Side-chain substitutions in a minibinder against a bacterial ASCH domain protein

The starting design is an 85-residue minibinder that lays a short strand and two helices against its target, a bacterial ASCH domain-containing protein.

Target sequence: MTAAASFWQASGLTGEYTVERFGDSAPLADALLELVLSGHKRATASLVRQFGASPLPRIGVHWIVCDGAGQPRVVLRTVSLRLGPFLSVTADFAHAEGENDRTRDGWLAAHRAYFTRVCGGAFDEETEEVLFERFEVAYRPEQA

Starting binder sequence: DDDDEDDAGLTPAERRERRRLRRAANPFEIQDGMSDEDRELQYAMYLVRVAIHRLERRAAAGDSSVYPVIDALEDVLDELQRRAR

The predicted pose of the binder on its target:
Amino acid sequence: MTAAASFWQASGLTGEYTVERFGDSAPLADALLELVLSGHKRATASLVRQFGASPLPRIGVHWIVCDGAGQPRVVLRTVSLRLGPFLSVTADFAHAEGENDRTRDGWLAAHRAYFTRVCGGAFDEETEEVLFERFEVAYRPEQA
Amino acid sequence: DDDDEDDAGLTPAERRERRRLRRAANPFEIQDGMSDEDRELQYAMYLVRVAIHRLERRAAAGDSSVYPVIDALEDVLDELQRRAR
């Protein structure tokens, strides 16, 4: 049984789940996960084109989030999906995402840099569609 | 406003740009409070919108052969939106 499967079993949840890591590096994954665990982060954004043939997110799907070392730490449940242009991010979404200074301008600057990096410079902020997700914490092991 | 009046005199390319701008101005959202039937209709619209975006990227990369498919998907999206109201 994988660590993810054991974590899922311990959660008592049923149904489908995926296993994910935030960001594109182990340090970033740790930092973003800590924002979720502290209660500051309840949203995330992805480029639509990055899904390729992979299934798109659905409301109610659970996802296990691993830290930078690959260890499962929390189960999230998707509760809102919004599809819109990169530039359509709202101040409310940027605040819920909880990153940087939690402002729309800060969100734009940071995600412009991030999406440019992950797309190898092919990111066009005028035309890219973004999937804006909000989530809740469905399971987190009790702290001793 | 009537889409036919707004389309008067537009080239196909101008009509496609207007529809793209309309989508950009009207972000799509699915939320957890919906009935199962409403959610599946919203999910269908979500998938159509993603397909349009993927084909628009292909057209921008030089494949103009996808424009009739984009146009057809836009018509499907309009019909789904009418049913969701």
């Amino acid at each position: 049984m994988t660590a993810a499967a054991s974590f899922w079993q311990a959660s008592g949840l049923t149904g489908e789940y995926t296993v994910e890591r935030f960001g594109d590096s182990a340090p970033l994954a740790d930092a973003l996960l800590e924002l979720v665990l502290s209660g500051h982060k309840r949203a995330t954004a992805s480029l639509v084109r990055q899904f390729g043939a992979s299934p798109l997110p659905r409301i109610g799907v659970h996802w296990i989030v691993c830290d930078g070392a690959g260890q499962p730490r929390v189960v999230l449940r998707t509760v809102s999906l919004r599809l819109g242009p990169f530039l359509s991010v709202t101040a409310d979404f940027a605040h819920a995402e909880g990153e940087n200074d939690r402002t729309r301008d800060g969100w734009l600057a940071a995600h412009r840099a991030y999406f440019t990096r992950v797309c190898g410079g092919a990111f066009d902020e005028e035309t890219e569609e973004v999937l804006f997700e909000r989530f809740e914490v469905a399971y987190r092991p009790e702290q001793a | 406003d009537d889409d036919d009046e707004d389309d008067a005199g537009l080239t196909p390319a101008e009509r496609r740009e207007r529809r793209r701008l309309r989508r950009a101005a009207n972000p799509f959202e699915i939320q957890d409070g919906m009935s199962d039937e409403d959610r599946e209709l919203q999910y269908a619209m979500y998938l159509v919108r993603v397909a349009i975006h993927r084909l628009e990227r292909r057209a921008a990369a030089g494949d103009s052969s996808v424009y009739p498919v984009i146009d057809a998907l836009e018509d499907v999206l309009d019909e789904l939106q009418r049913r969701a109201r």

The binder's strand and the loop after it pair, backbone to backbone, with target Val79, Leu81 and Leu83. Its first helix reaches target Pro85. Its second helix covers a hydrophobic patch formed by target Val48, Leu56, Leu83 and Leu131, bordered by the target's charged Arg49, Arg58, Glu128 and Glu129.

All structures and binding effects here, however plausible, are computed rather than measured. Each mutant carries substitutions in the best binder so far, the incumbent, and is compared with it.

1. What does His53→Lys do in the second helix? Result: The substitution is predicted to be damaging. Histidine rests against target Val48, Glu128 and Glu129. Lysine might seem suited to those acids, but the mutant cannot be placed reliably on the target, so there are no new contacts to explain the loss. The starting design remains the incumbent.

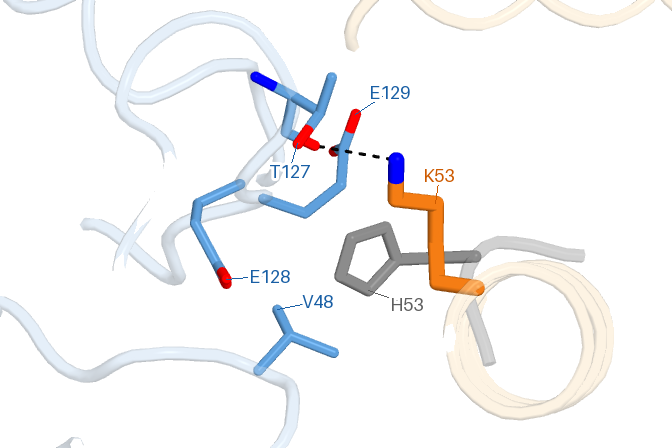
His53→Lys is shown with the old side chain gray, the new one orange, and target Val48, Thr127, Glu128 and Glu129 blue. Dashes in these pictures mark polar contacts in a single prediction; the text follows the consensus of the predictions, so the two can differ.

2. How does Arg57→Leu fare, a turn further along? Result: It is predicted to be strongly advantageous. Arginine forms a salt bridge with target Glu128 but also lies against the positively charged target Arg49. Leucine keeps the latter contact without the charge, and binder His53 gains a hydrogen bond to the backbone of target Glu129. Relief from repulsion probably outweighs the lost bridge. Leu57 is carried forward.

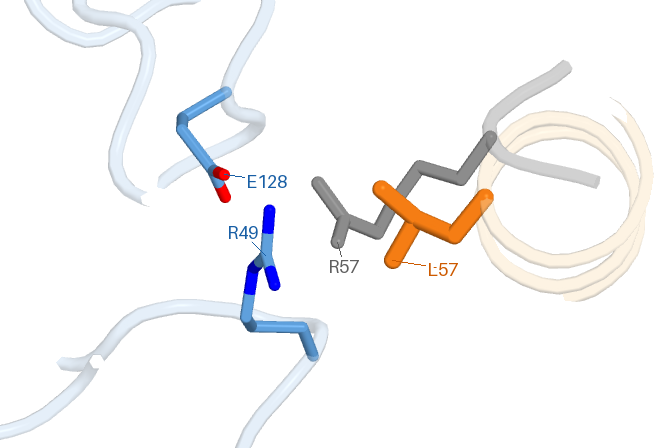
Arg57→Leu appears beside target Arg49 and Glu128.

3. What follows from Phe28→Glu and Glu29→Met in the strand, with Tyr46→Phe in the second helix? Result: The set is predicted to be tolerated, with little change. Position 28 keeps its backbone bond to target Leu83, while position 29 loses a hydrogen bond to target Ser80. Phe46 lacks the hydroxyl that bonds to the backbone of target Pro57 but adds packing on target Arg82 and Leu83, which may compensate. The incumbent stays.

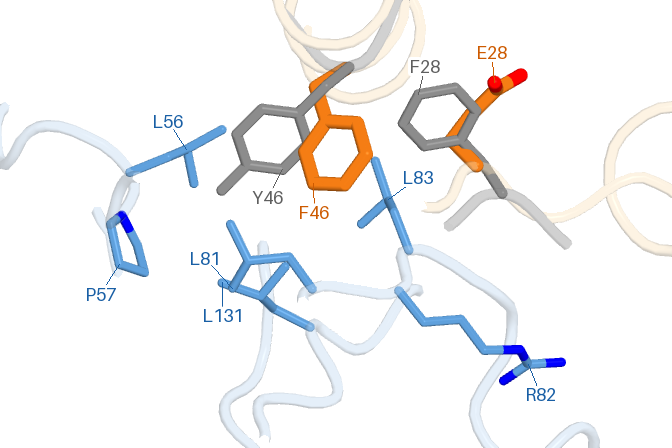
Tyr46→Phe and Phe28→Glu are drawn with target Leu56, Pro57, Leu81, Arg82, Leu83 and Leu131.

4. Does Arg49→Lys in the binder's second helix make a difference? Result: The prediction is that it is severely damaging. Both side chains touch target Leu83, but only arginine forms a salt bridge with target Glu129. Its longer reach and broad guanidinium group seem to matter more than charge alone. A bridge gained between binder Glu40 and target Arg58 does not compensate, and the binder keeps Arg49.

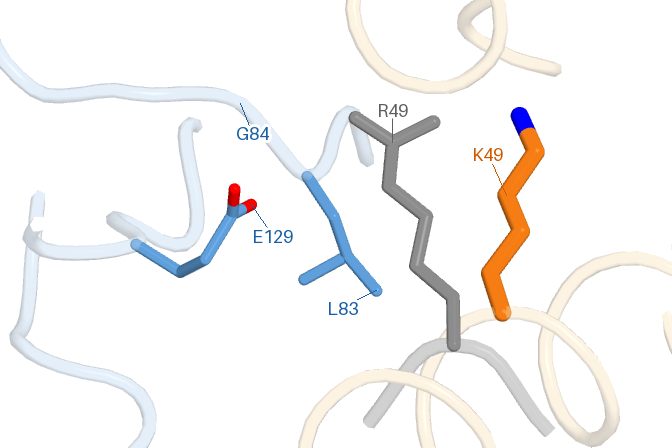
Binder Arg49→Lys is shown with target Leu83, Gly84 and Glu129.

5. What happens when the loop substitutions Pro27→Asp and Gly33→Ser accompany His53→Arg? Result: This mutant is predicted to be strongly damaging and is set aside. Asp27 gains a salt bridge with target Arg82, and position 33 still makes no lasting contact. Arg53 bridges to target Glu128 but gives up histidine's packing and hydrogen bond with target Glu129. That loss, or the loss of proline's rigidity, may outweigh the new charge pairs.

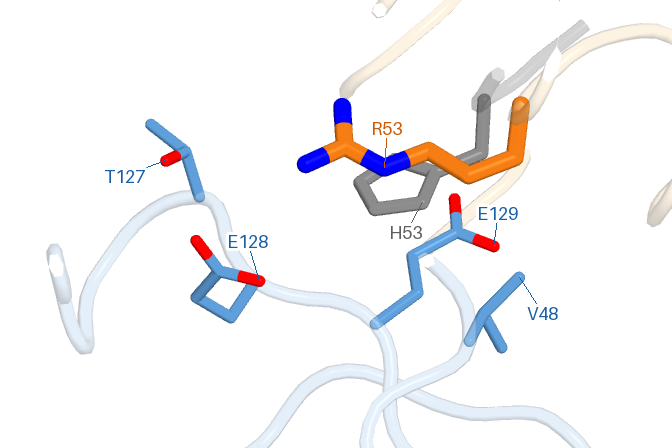
His53→Arg is seen among target Val48, Thr127, Glu128 and Glu129.

6. What is the effect of Leu47→Asp in the second helix? Result: Aspartate is predicted to be advantageous. Leucine only grazes target Leu56, whereas aspartate forms a salt bridge with target Arg58, apparently giving an underused position a partner. Binder Arg54 also gains contacts with target Ala53 and Ser54, although binder Val50 leaves target Val48. Asp47 joins Leu57 in the incumbent.

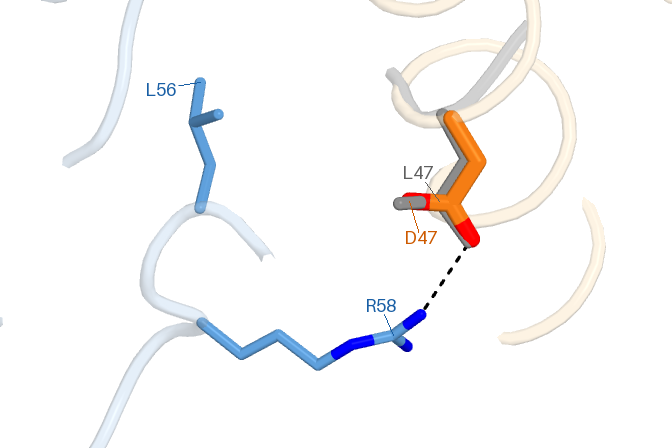
Leu47→Asp appears with target Leu56 and Arg58.

7. How do Pro27→Leu and Glu29→His behave at the start of the strand? Result: Together they are predicted to be severely damaging. Both original residues lie against target Arg82; Leu27 scarcely reaches it, and His29 sits on target Ser80. The binder shifts, its Phe28 pairing with target Leu81 instead of Leu83. This slip in strand register is a likely cause, and neither substitution is kept.

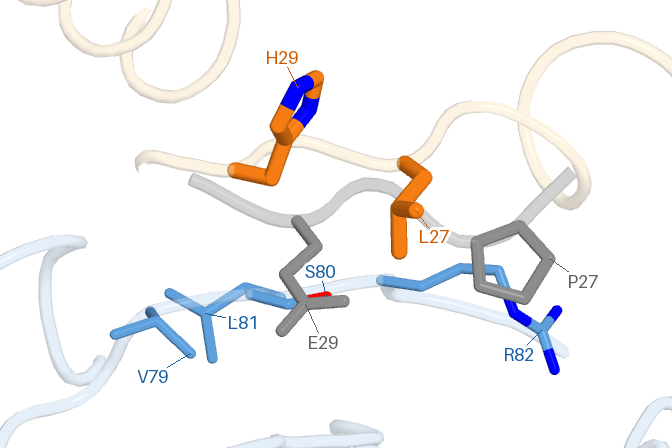
Glu29→His and Pro27→Leu are shown by target Val79, Ser80, Leu81 and Arg82, with the old binder laid onto the new pose.

8. What do Tyr46→Val, Arg49→Glu and Arg54→Ser do along the second helix? Result: They are predicted to be strongly damaging, so the incumbent stands. Val46 loses most of tyrosine's contact with the target's leucines, along with the bond to target Pro57. Glu49 faces target Glu129 with a like charge, and Ser54 drops the hydrogen bonds to target Gly52 and Ser54. Any of these could contribute.

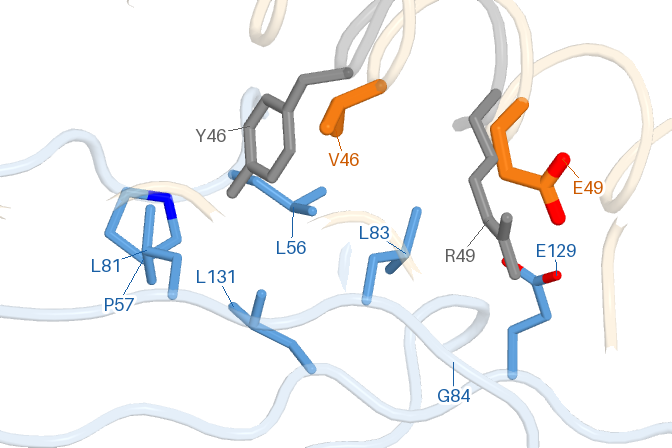
Tyr46→Val and Arg49→Glu are drawn with target residues including Leu56, Pro57, Leu83, Glu129 and Leu131.

9. How does the second helix respond to Tyr43→Ala? Result: Alanine is predicted to be severely damaging here. Tyrosine lies against target Arg58 and hydrogen-bonds to the backbone of target Ile59, while alanine holds no steady contact. Packing on target Pro85, Leu131 and Glu128 is lost elsewhere, suggesting that the cost may involve how the whole binder sits. The incumbent is unchanged.

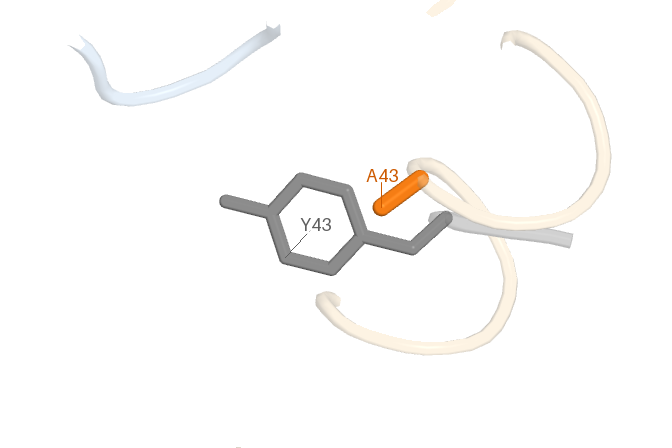
Tyr43→Ala is shown with the old binder laid onto the new pose and no target residue near enough to draw.

10. What comes of combining Leu21→Pro in the first helix with Glu29→Asp and Tyr46→Arg? Result: The combination is predicted to be strongly damaging and is dropped. Arg46 retains target Leu56 and Pro57 but loses target Leu81, Leu83 and Leu131, a surface that probably suits a ring better than a charge. Asp29 hardly reaches target Arg82. Pro21 loses a faint contact with target Thr127 and may distort its helix.

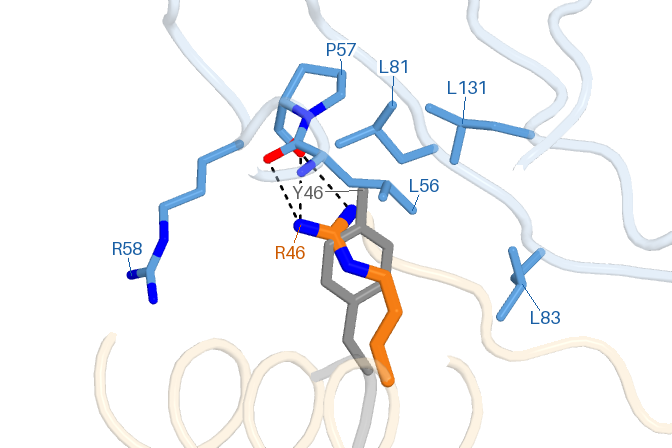
Tyr46→Arg is seen with target Leu56, Pro57, Arg58, Leu81, Leu83 and Leu131.

11. What does removing a hydroxyl through Tyr43→Phe do? Result: It is predicted to be tolerated, leaving the mutant about level with the incumbent. The hydrogen bond to target Ile59 disappears, but the ring stays on target Arg58 and adds packing against target Ile59 and Leu81. The hydroxyl therefore seems dispensable. The incumbent keeps tyrosine.

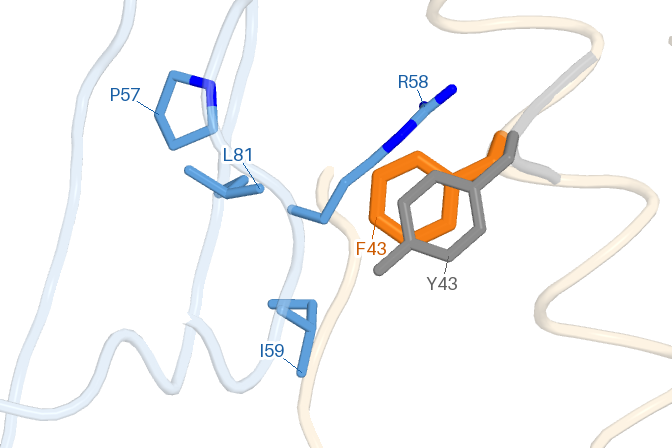
Tyr43→Phe appears beside target Pro57, Arg58, Ile59 and Leu81.

12. How do Gln31→Ser and Asp32→Glu fare at the far end of the strand? Result: The pair is predicted to be tolerated, with no clear gain, and is not kept. Binder Asp32 only brushes target Val79 in this incumbent, whereas Glu32 lies against target Ile59 and Val79 and bridges to target Arg77. Ser31 adds only faint contacts. Binder Ile30 loses its packing on target Ile59, perhaps cancelling the benefit.

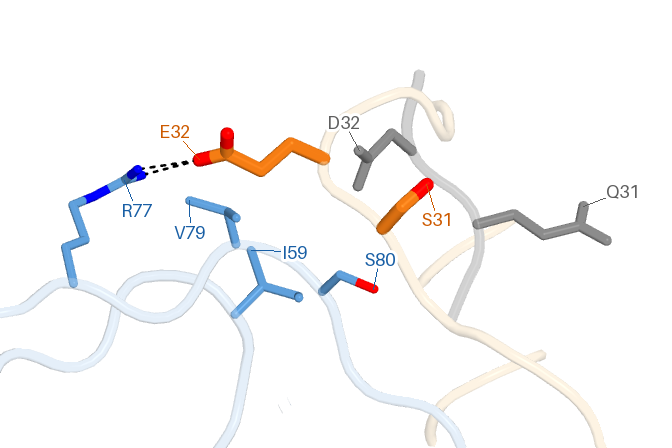
Asp32→Glu and Gln31→Ser are drawn with target Ile59, Arg77, Val79 and Ser80.

13. What happens with Glu29→Gln, Tyr43→Glu and Arg49→Ser? Result: A severely damaging effect is predicted. Ser49 loses the salt bridge to target Glu129, Glu43 only skims target Arg58 and Ile59, and position 29 moves from target Arg82 to Ser80. The strand slips register again, this time with binder Pro27 intact. Weakened helix contacts may permit the shift, but the substitutions cannot be separated. None is retained.

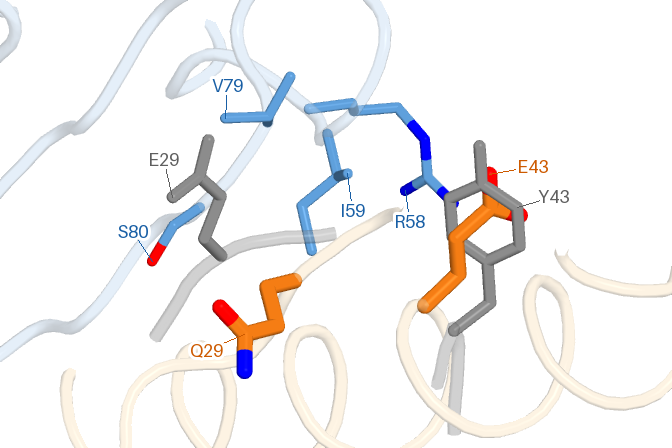
Glu29→Gln and Tyr43→Glu are shown by target Arg58, Ile59, Val79 and Ser80, with the old binder overlaid on the new pose.

14. What do three aromatic substitutions, Ala24→Phe, Asp32→Trp and Leu57→Tyr, bring? Result: The mutant is predicted to be strongly damaging. Phe24 reaches beyond target Pro85 to Thr127 and Glu129, and Trp32 spreads over target Ile59, Gly60, Arg77 and Val79. However, Tyr57 leaves target Arg49, and binder His53 loses target Glu128 and Glu129. Loosening this end of the second helix may cost more than the added packing returns. The incumbent stays.

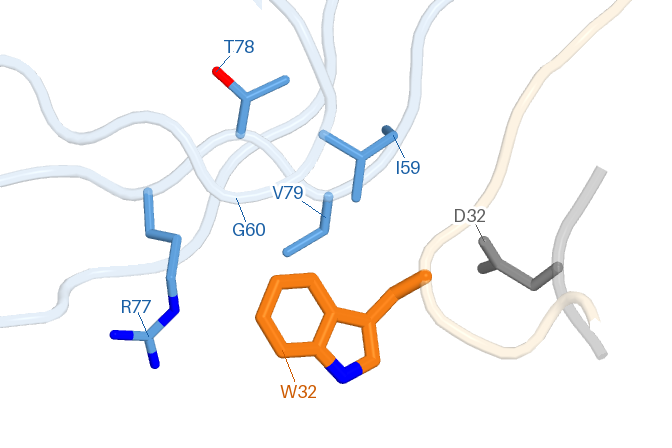
Asp32→Trp is shown by target Ile59, Gly60, Arg77, Thr78 and Val79, with the old binder overlaid on the new pose.

15. How do Arg20→His in the first helix and Tyr43→Leu act together? Result: They are predicted to be severely damaging and are not carried forward. In the incumbent, Arg20 bridges to target Asp124 and hydrogen-bonds to target Thr127, while Tyr43 engages target Arg58 and Ile59. The mutant has no dependable modelled placement, so its contacts cannot show which substitution is responsible.

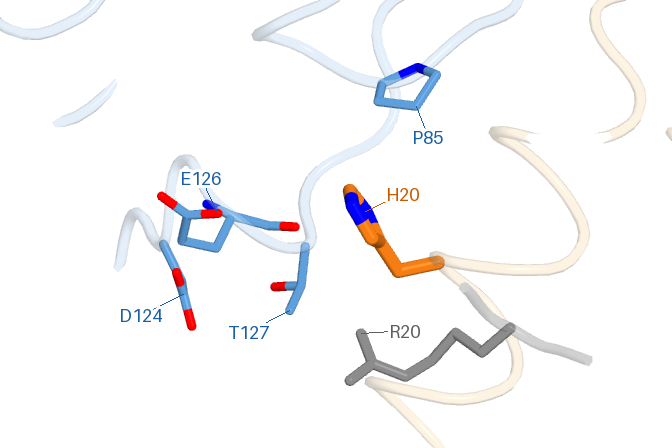
Arg20→His appears with target Pro85, Asp124, Glu126 and Thr127.

16. What is the effect of Phe28→Thr with Tyr43→Thr? Result: The pair is predicted to be advantageous, and both enter the incumbent. Thr28 keeps the backbone bond to target Leu83, while Thr43 loses the bond to target Ile59 and only grazes target Arg58. These contacts do not explain the gain. Threonine's preference for strands could help at position 28, but neither substitution is tested alone.

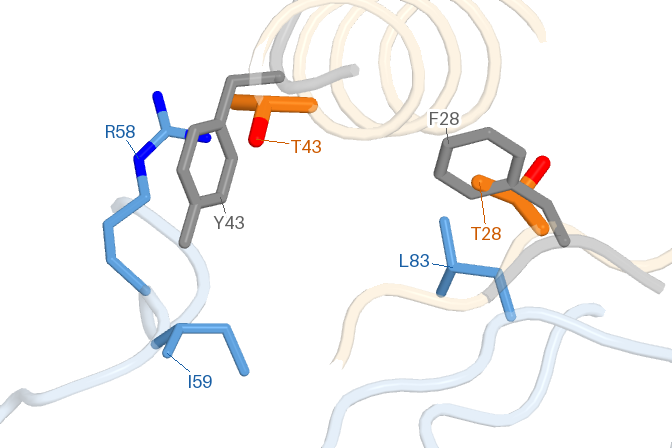
Phe28→Thr and Tyr43→Thr are drawn with target Arg58, Ile59 and Leu83.

17. What follows from Ala24→Leu and Arg54→Phe, one in each helix? Result: The mutant is predicted to be tolerated, with essentially no change. Leu24 extends from target Pro85 to Gly84 and the Thr127 to Glu129 stretch. Phe54 trades arginine's hydrogen bonds for packing alone, on target Ala53 and Ser54. Binder Asp32 meanwhile loses contacts with target Ile59, Arg77 and Val79, so gains and losses may balance. The incumbent stands.

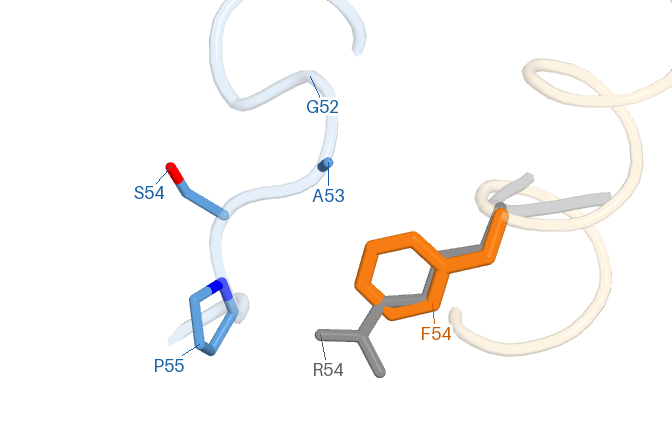
Arg54→Phe is shown by target Gly52, Ala53, Ser54 and Pro55, with the old binder laid onto the new pose.

18. How do Arg20→Lys, Pro27→Val and Val50→Met fare? Result: This set is predicted to be strongly damaging and is discarded. Lys20 loses target Thr127, Val27 still touches target Arg82, and Met50 extends from target Leu56 to Val48, Phe51 and Leu83. Binder Ala24 also leaves target Pro85. A displaced first helix or a less rigid loop could be responsible, though crowding by methionine cannot be excluded.

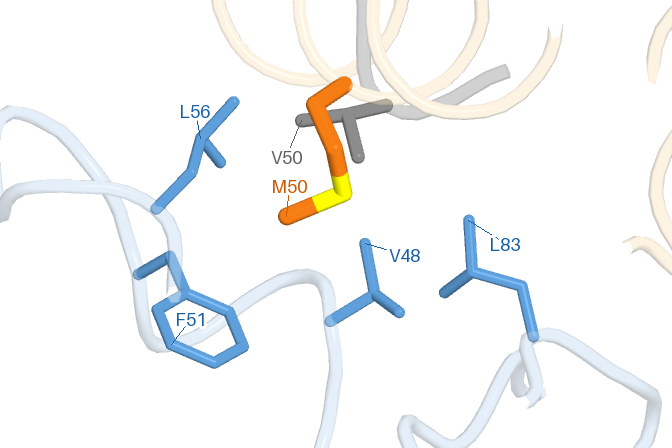
Val50→Met is seen among target Val48, Phe51, Leu56 and Leu83.

19. What do Gln31→Asn, Asp32→Ile and His53→Lys do together? Result: They are predicted to be advantageous, and all three are kept. Asn31 turns a glancing contact into a hydrogen bond with target Ser80. Ile32 replaces the salt bridge to target Arg77 with packing and retains target Ile59 and Val79. Lys53 bridges to target Glu128, where histidine makes a hydrogen bond, although it sits near the like charge of target Arg49. Lys53 alone is predicted to be damaging in the starting design, so context seems to matter: binder Arg57 is now gone, or the other two substitutions may carry the gain.

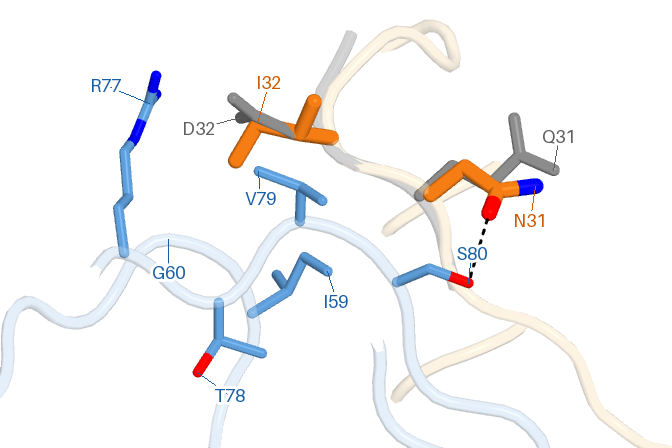
Asp32→Ile and Gln31→Asn appear with target Ile59, Gly60, Arg77, Thr78, Val79 and Ser80.

Mutant 19 is the best design overall, predicted to be far better than the start and to have a confidently modelled interface. It carries Phe28→Thr, Gln31→Asn, Asp32→Ile, Tyr43→Thr, Leu47→Asp, His53→Lys and Arg57→Leu.

Final binder sequence: DDDDEDDAGLTPAERRERRRLRRAANPTEINIGMSDEDRELQTAMYDVRVAIKRLELRAAAGDSSVYPVIDALEDVLDELQRRAR

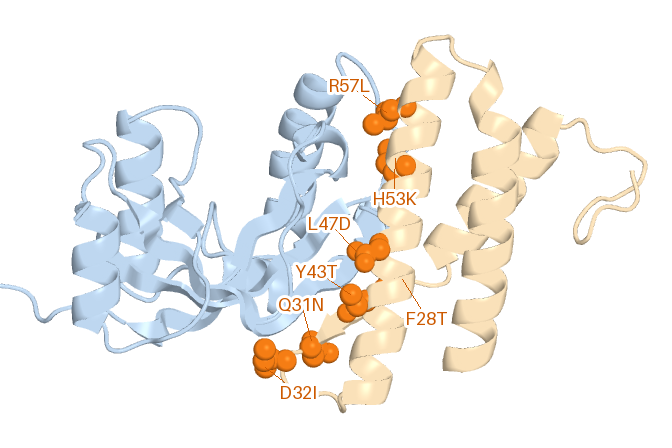
The final complex shows the target in pale blue and the binder in pale orange, with side chains that differ from the start as orange spheres.

Against this target, the predictions favor a binder whose positions 28, 30 and 32 pair with the backbone of target Leu83, Leu81 and Val79. They favor an aromatic ring at binder position 46 over the target's leucines, and arginine rather than lysine at binder position 49, facing target Glu129. Around that core, they prefer aspartate at 47 for target Arg58 and leucine rather than arginine at 57, beside target Arg49.

Binder Thr28, Asn31, Ile32, Thr43 and Lys53 are favored only as parts of combinations. Position 43 follows no simple size rule, accepting tyrosine, phenylalanine or, alongside Thr28, threonine, but not alanine. Binder Pro27 and Arg20 look worth keeping, although each is replaced only in company with other substitutions. The predictions disfavor mutants that slip the strand register, strip the ring from position 46 or break the salt bridge at binder position 49, and they give no dependable reward for bulk that simply touches more of the target.